# A nanobody and its contacts with a DUF4375 protein

The starting design is a nanobody that lays all three CDR loops and part of its framework against a largely helical surface. Its target is a DUF4375 domain-containing protein from Pseudomonadota.

Target sequence: MAGLSEDDILRRPLADIERMLPDEHPTAYYLYAARLFQEGRKDDSVFWFYAGQLRYRFYLSANPGLPPDGDPAVMSSLNATIGQTINEYAGGDVQLWSGSIDRALAWDAATDNGFTSKTAHNKQWNEVRTGLSQLRDMITSQADQIRAQRAKAGMPNR

Starting nanobody: DVQLVESGGGLVQAGGSLRLSCAASGFIFSLELDYWGRQAPGKGREWVSGIIDALGIIAYASSVKGRFTISRDNAKNTLYLQMNNLKPEDTALYYCARIRFPNAINPETYWGQGTQVTVSS

This is the structural model for those sequences.
Amino acid sequence: MAGLSEDDILRRPLADIERMLPDEHPTAYYLYAARLFQEGRKDDSVFWFYAGQLRYRFYLSANPGLPPDGDPAVMSSLNATIGQTINEYAGGDVQLWSGSIDRALAWDAATDNGFTSKTAHNKQWNEVRTGLSQLRDMITSQADQIRAQRAKAGMPNR
Amino acid sequence: DVQLVESGGGLVQAGGSLRLSCAASGFIFSLELDYWGRQAPGKGREWVSGIIDALGIIAYASSVKGRFTISRDNAKNTLYLQMNNLKPEDTALYYCARIRFPNAINPETYWGQGTQVTVSS
């Protein structure tokens, strides 16, 4: 299947994009998540953001020689922009947040990766999954602290 | 061919304001991430603020939130950073960058050369 264009990300039916994502550069997941967020499908946007972040981190771990000002810098910029918006929303509901990460881990385990081979890079794959699991565990274990810090900052808790 | 040129830097006293511009030559893409970064002497690059206009996304580093405002004028193909209540810690070379996504497989980044901002006490 042909790769996703910017017009595809903005305009194709959601189900079509989701079918194509497993074969795409992980930037596509971030952009799709941002579209979902803009369209009001915010819970789904959290899921796709973490699926994309997991697969982008996997891609970078499997390719340590990439120029730092290329794909590694792009991921940093996407995390700083799209990630800020999505995490500010996700943090307002700790169960949604940790559950979306669980969904992303389950989806990744069940779904082939046409961009970065899991079998060729099995060690890196397991390492990045462990990292995301640790984030999920931290969110769950610190739910009360997260809610308290958000309240202090004037941010909503749902 | 995209070229980014920053302007609007200069010397300003603490508490003052500056407005940075980043003029892009070439064409506007429907899906792109524009951002401002800065680099203080002897420090690494710091991401400051970014915008994906087509998707309604704006974000700020915690150090500038509430003081800086990013905006974009598509008719002028220009990115802005309004900087209010400037502090000596804001002293840096400010640069703009544009990431376009012509297809999601191959993102492309374009960089400006930067404009100096110096905030005196």
């Amino acid at each position: 299947m042909a790769g996703l264009s910017e017009d595809d990300i903005l305009r194709r039916p959601l189900a079509d994009i989701e079918r194509m994502l497993p074969d795409e550069h992980p930037t596509a997941y971030y952009l799709y998540a941002a579209r979902l967020f803009q369209e009001g499908r915010k819970d789904d946007s959290v899921f796709w953001f973490y699926a994309g972040q997991l697969r982008y981190r996997f891609y970078l771990s499997a390719n340590p020689g990439l120029p730092p000002d290329g794909d590694p810098a792009v991921m940093s910029s996407l995390n700083a922009t799209i990630g800020q918006t999505i995490n500010e929303y996700a943090g307002g509901d700790v169960q949604l947040w940790s559950g979306s990460i669980d969904r992303a881990l389950a989806w990744d385990a069940a779904t082939d990766n046409g961009f970065t081979s899991k079998t060729a890079h099995n060690k890196q794959w397991n390492e990045v999954r462990t990292g995301l699991s640790q984030l999920r565990d931290m969110i769950t274990s610190q739910a009360d602290q997260i809610r308290a810090q958000r309240a202090k900052a004037g941010m909503p808790n749902r | 061919d995209v070229q980014l040129v920053e302007s609007g830097g200069g010397l300003v006293q603490a508490g003052g304001s500056l407005r940075l511009s980043c003029a892009a030559s070439g064409f506007i893409f429907s899906l792109e991430l524009d951002y401002w970064g800065r680099q203080a002497p002897g420090k690494g690059r710091e991401w400051v603020s970014g915008i994906i206009d087509a998707l309604g996304i704006i974000a700020y580093a915690s150090s500038v939130k509430g003081r800086f405002t990013i905006s974009r004028d598509n008719a002028k193909n220009t990115l802005y950073l309004q900087m209010n209540n400037l502090k000596p810690e804001d002293t840096a070379l400010y640069y703009c960058a544009r990431i376009r996504f012509p297809n999601a497989i191959n993102p492309e980044t374009y960089w400006g050369q930067g404009t100096q901002v110096t905030v005196s006490s």

Residues are numbered sequentially along each chain, without an antibody numbering scheme. CDR1 reaches target E6, I9, S77 and L78, while CDR2 lies against target A34, T81 and I82. CDR3 meets the target's N-terminus and the surface around H25 and V74. Both chains have an L31, and the two touch.

All structures here are computer predictions, and each outcome is a computed assessment of the modelled interface rather than a measurement.

## The surfaces around target E6 and V74

Trial 1 makes P102→K in CDR3, where the proline grazes target S5 and E6. The mutation is predicted to improve binding and joins the running best. The lysine only brushes target E6, but binder R100 gains a salt bridge to that glutamate, and binder F101 reaches target L78. Removing proline's backbone constraint may let the loop settle better.

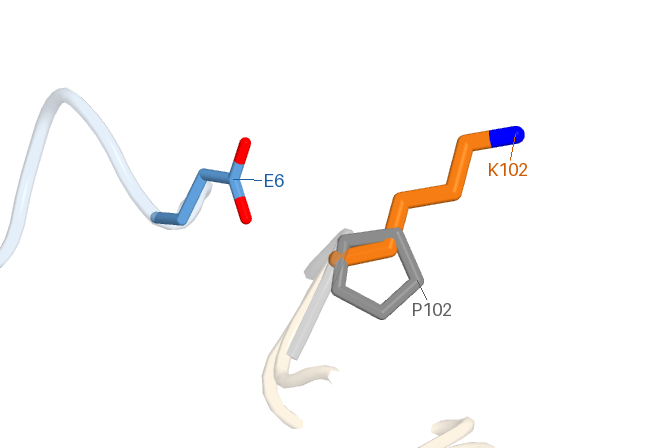
P102→K beside target E6, with the old side chain gray, the new one orange and the target blue. These views use one predicted model apiece and draw its polar contacts as dashes; the text counts only contacts that most of the models share.

Trial 2 combines G56→N in CDR2, where glycine skims target Q38, with I99→L in CDR3, where isoleucine rests on target V74. The pair is predicted to bind far worse and is dropped. Both positions keep their partners, but contacts elsewhere disappear, including binder A54's backbone hydrogen bond to target Q38. Either mutation could be disturbing its loop.

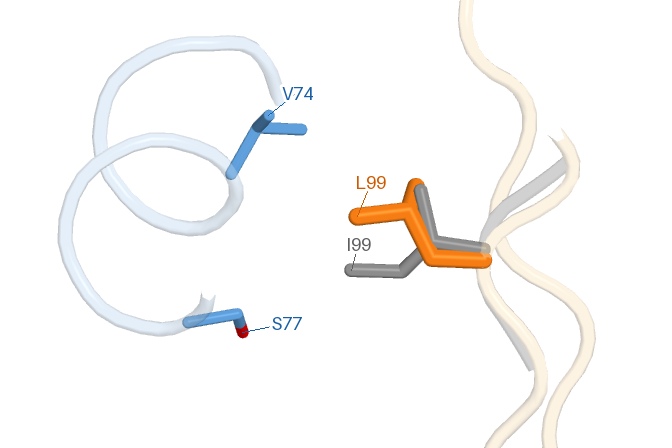
I99→L with target V74 and S77.

Trial 3 tries S30→R in CDR1, replacing a serine that hydrogen-bonds to target E6. Predicted binding is about the same, so serine stays. The arginine sits near the similarly charged target R11, and binder R100 loses its salt bridge, apparently at little net cost.

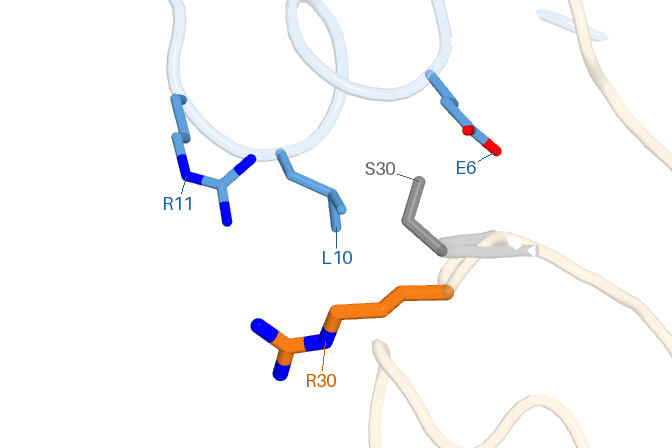
S30→R with target E6, L10 and R11.

Trial 4 makes L31→K in the binder's CDR1, whose leucine lies against target E6 and I9. This is predicted to weaken binding sharply. Lysine forms a salt bridge with target D7 but leaves I9, and binder A104 loses its backbone hydrogen bond to target L4. The new charge pair probably cannot repay the lost hydrophobic fit.

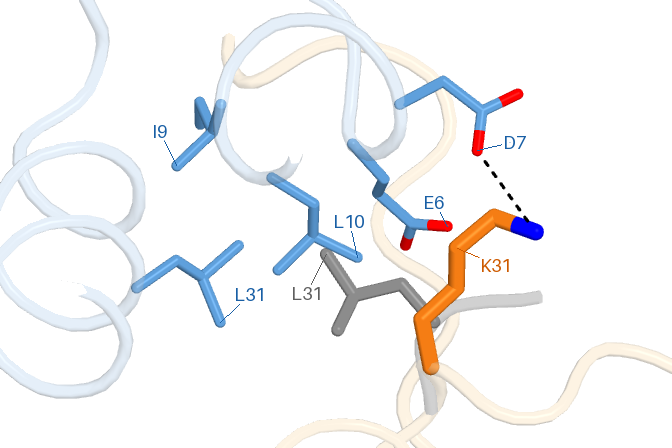
Binder L31→K among target E6, D7, I9 and L10.

## The helices bearing target A34 and T81

Trial 5 introduces L33→V in CDR1, where leucine contacts target S77, L78 and T81. It is predicted to impair binding. Valine scarcely reaches target L78 and T81, and several CDR2 contacts go, although others appear. The shorter side chain seems unable to span the gap.

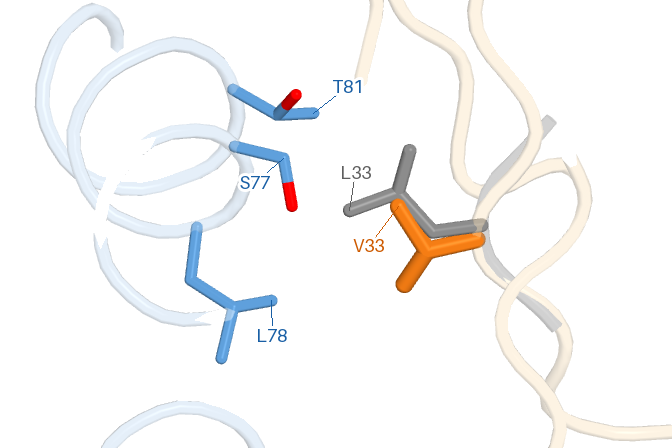
L33→V facing target S77, L78 and T81.

Trial 6 makes I52→V in CDR2, at an isoleucine touching target I82. The mutation is predicted to be tolerated, with no clear gain, and is not kept. Valine preserves the contact, suggesting that the extra carbon matters little.

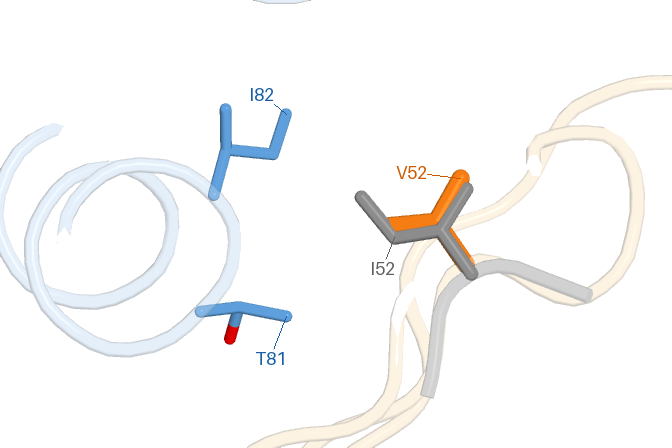
I52→V beside target T81 and I82.

Trial 7 pairs L55→S in CDR2 with A104→L in CDR3. The original leucine nestles among target L10, L31, A34 and R35, while the alanine touches target A28 and shares a backbone hydrogen bond with L4. Together the mutations are predicted to be very damaging. The nanobody shifts, serine makes only glancing contacts, and the new leucine meets target L4, S5, I9 and A28 without that hydrogen bond. Lost bulk at one site, added bulk at the other, or both could be responsible.

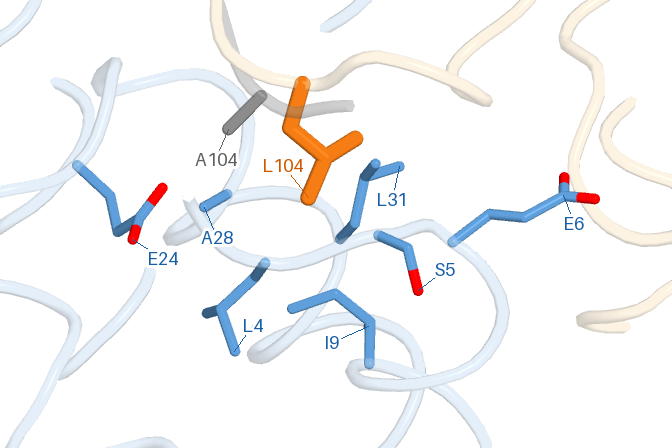
A104→L among target L4, S5, I9 and A28.

Trial 8 combines L33→D with A59→S in CDR2. The leucine rests on target S77, L78 and T81, and the alanine on target T81 and Q84. This design is predicted to bind much worse. It cannot be placed reliably, so its contacts are unknown. Burying a charge at binder position 33 is a plausible cause, though the serine may contribute.

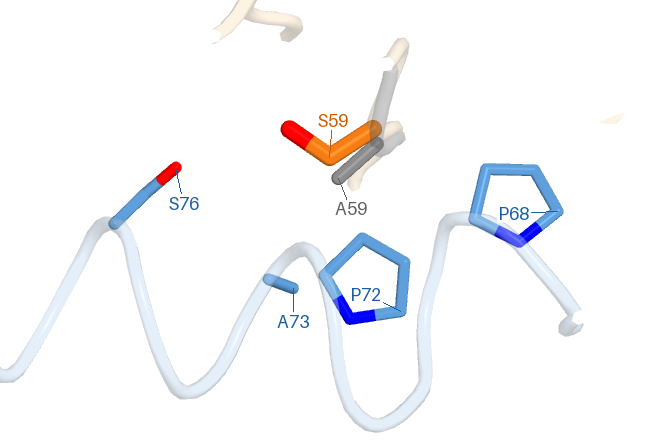
A59→S with target P68, P72, A73 and S76, the old binder overlaid on the new pose.

## CDR3 against target T27 and L31

Trial 9 makes I99→H and F101→Y. The isoleucine contacts target V74, and the phenylalanine sits among target T27, L31 and L78. The pair is predicted to impair binding severely. Histidine adds a hydrogen bond to target S77, while tyrosine bonds to the backbone of target L4 and gains neighbours but leaves L78. Burying these polar groups may cost more than their bonds return.

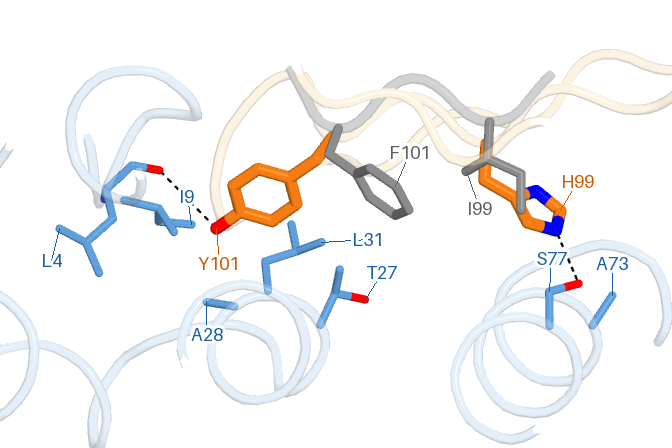
I99→H and F101→Y with target L4, T27, L31 and S77.

Trial 10 changes that same phenylalanine alone, with F101→H. Binding is predicted to weaken greatly. Histidine retains target L31, and its backbone bonds to target E6, but it loses T27 and L78. Some CDR2 contacts vanish too. This site appears to prefer a larger, nonpolar ring.

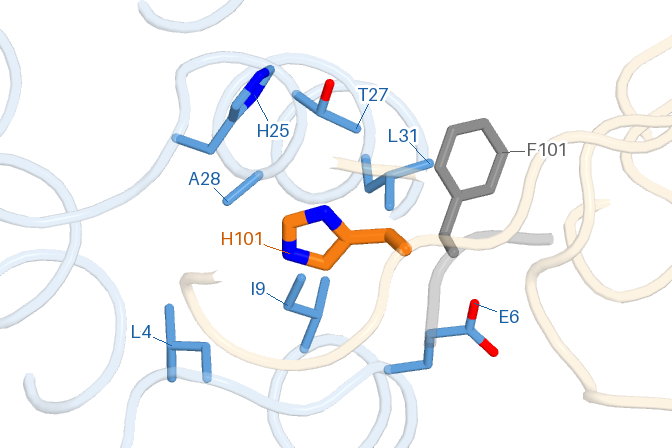
F101→H with target E6, T27, A28 and L31.

## The edges near target Q38 and the N-terminus

Trial 11 joins S30→R, at the serine bonded to target E6, with G56→S, at the glycine skimming target Q38. Predicted binding hardly changes, and the running best stands. Each new residue only brushes its predecessor's partner, and binder R100 loses its salt bridge. Neither original residue seems essential.

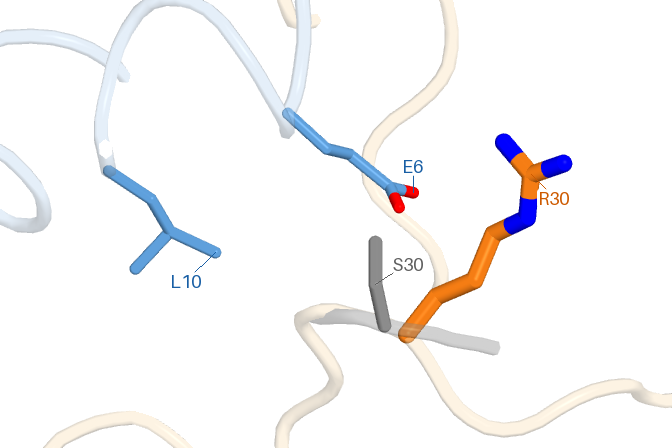
S30→R near target E6 and L10.

Trial 12 couples the same G56→S with A54→D, whose alanine touches target L10 and bonds through its backbone to Q38. The combination is predicted to be highly damaging, and no dependable pose emerges. Since G56→S was tolerated in the previous pairing, suspicion falls on the aspartate, a charge introduced beside a target leucine.

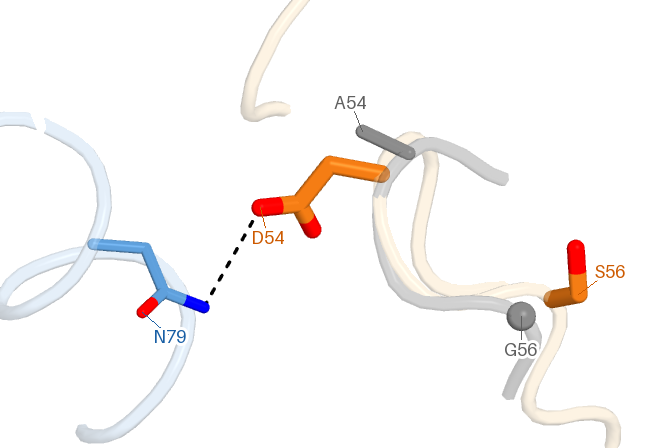
A54→D and G56→S with target N79, the old binder overlaid on the new pose.

Trial 13 makes R100→G and I105→P in CDR3. The arginine forms a salt bridge with target E6, and the isoleucine grazes target H25. The result is predicted to bind far worse. Glycine finds no stable partner, proline skims target H25 and F115, and binder A104 loses its bond to target L4. Other trials shed the salt bridge harmlessly, so altered backbone geometry is the likelier explanation.

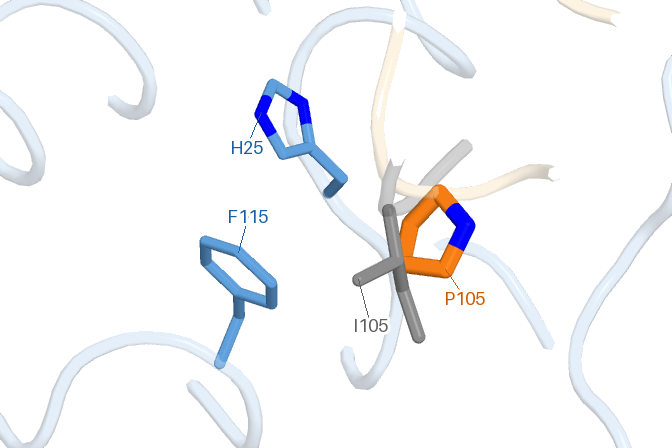
I105→P near target H25 and F115.

Trial 14 combines S30→K, at the serine bonded to target E6, with I105→N, at the isoleucine grazing target H25. The pair is predicted to strengthen binding, and both enter the running best. Lysine lies along target E6 and forms a salt bridge with D7, despite nearby R11. Asparagine hydrogen-bonds to the backbones of target M1 and H25. Binder L31 also gains a backbone bond to target E6, while binder R100 loses its bridge. The new polar contacts probably help, but neither mutation can be credited alone.

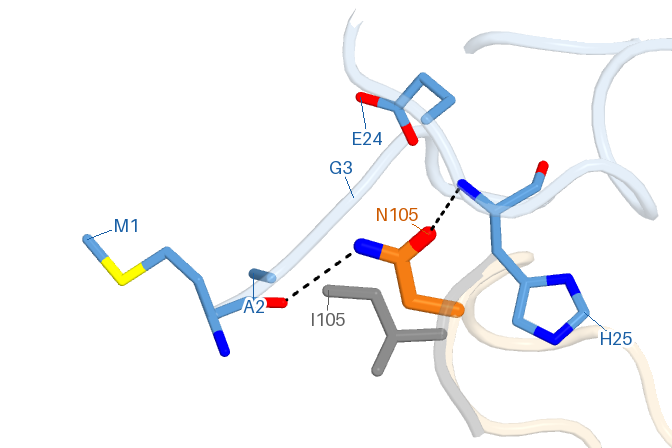
I105→N with target M1, G3 and H25.

Trial 15 tries binder L31→R, replacing the leucine against target E6 and I9. It is predicted to weaken binding substantially. Arginine pairs with target D7, but leaves I9 and approaches the positive R11. As with lysine here, a salt bridge seems a poor exchange for nonpolar packing.

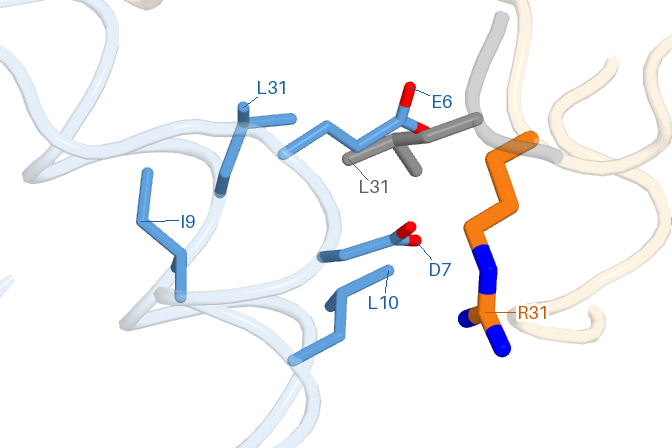
Binder L31→R among target E6, D7, I9 and L10.

Trial 16 makes N103→R in CDR3, where asparagine touches target G3 and bonds to its backbone. The mutation is predicted to be roughly neutral and is not carried forward. Arginine rests against target A2 and S5 instead, perhaps an even trade.

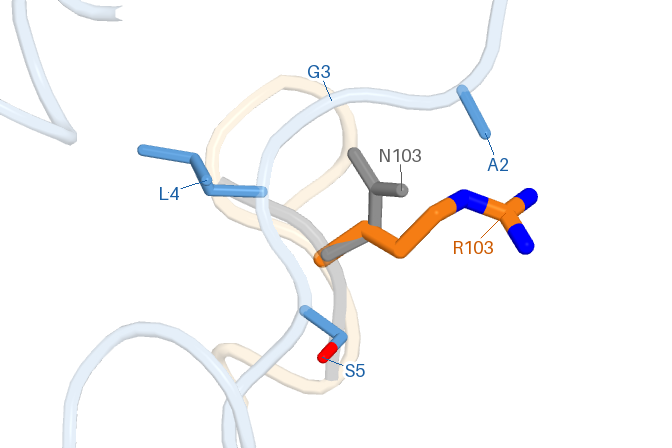
N103→R with target A2, G3, L4 and S5.

Trial 17 applies F101→H to the updated running best, where phenylalanine still contacts target T27, L31 and L78. It is predicted to bind much worse. Histidine touches target I9, T27, A28 and L31 but loses L78, and binder K102 loses a backbone bond to target E6. Every replacement tried here gives up target L78, suggesting that this hydrophobic contact matters.

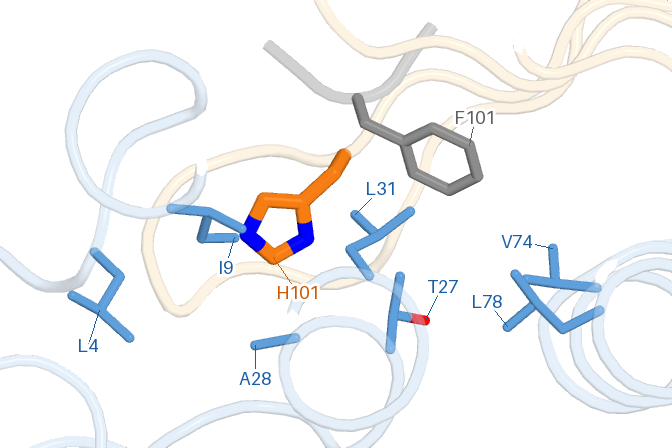
F101→H among target I9, T27, L31 and L78.

## The whole interface

The best design comes from trial 14. It carries S30→K, P102→K and I105→N, has a confidently modelled interface, and is predicted to bind far better than the start.

Final nanobody: DVQLVESGGGLVQAGGSLRLSCAASGFIFKLELDYWGRQAPGKGREWVSGIIDALGIIAYASSVKGRFTISRDNAKNTLYLQMNNLKPEDTALYYCARIRFKNANNPETYWGQGTQVTVSS

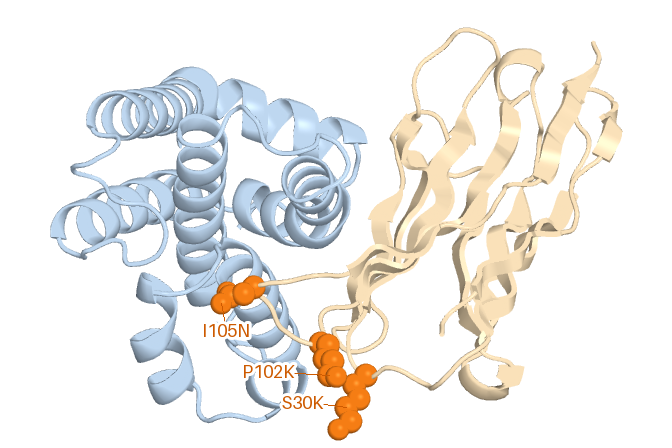
The final complex, with the target pale blue, the binder pale orange and side chains that differ from the start as orange spheres.

The predictions favor a hydrophobic core of binder L31, L33 and F101, probably supported by L55, with either isoleucine or valine at 52. Framework W47, Y60 and K65 contact the target helix spanning A80 to E88, though their importance is untested. Around the core, the predictions favor lysine over proline at binder position 102, and K30 together with N105 to meet target D7 and nearby backbone groups. Binder position 103 accepts asparagine or arginine.

They argue against a positive charge at binder position 31, a shorter side chain at 33 and histidine at 101. Less certainly, because the mutations came in pairs, they also disfavor aspartate at 33 or 54 and glycine at 100 combined with proline at 105. Polar contacts appear most useful at the edges, where they leave the nonpolar core intact.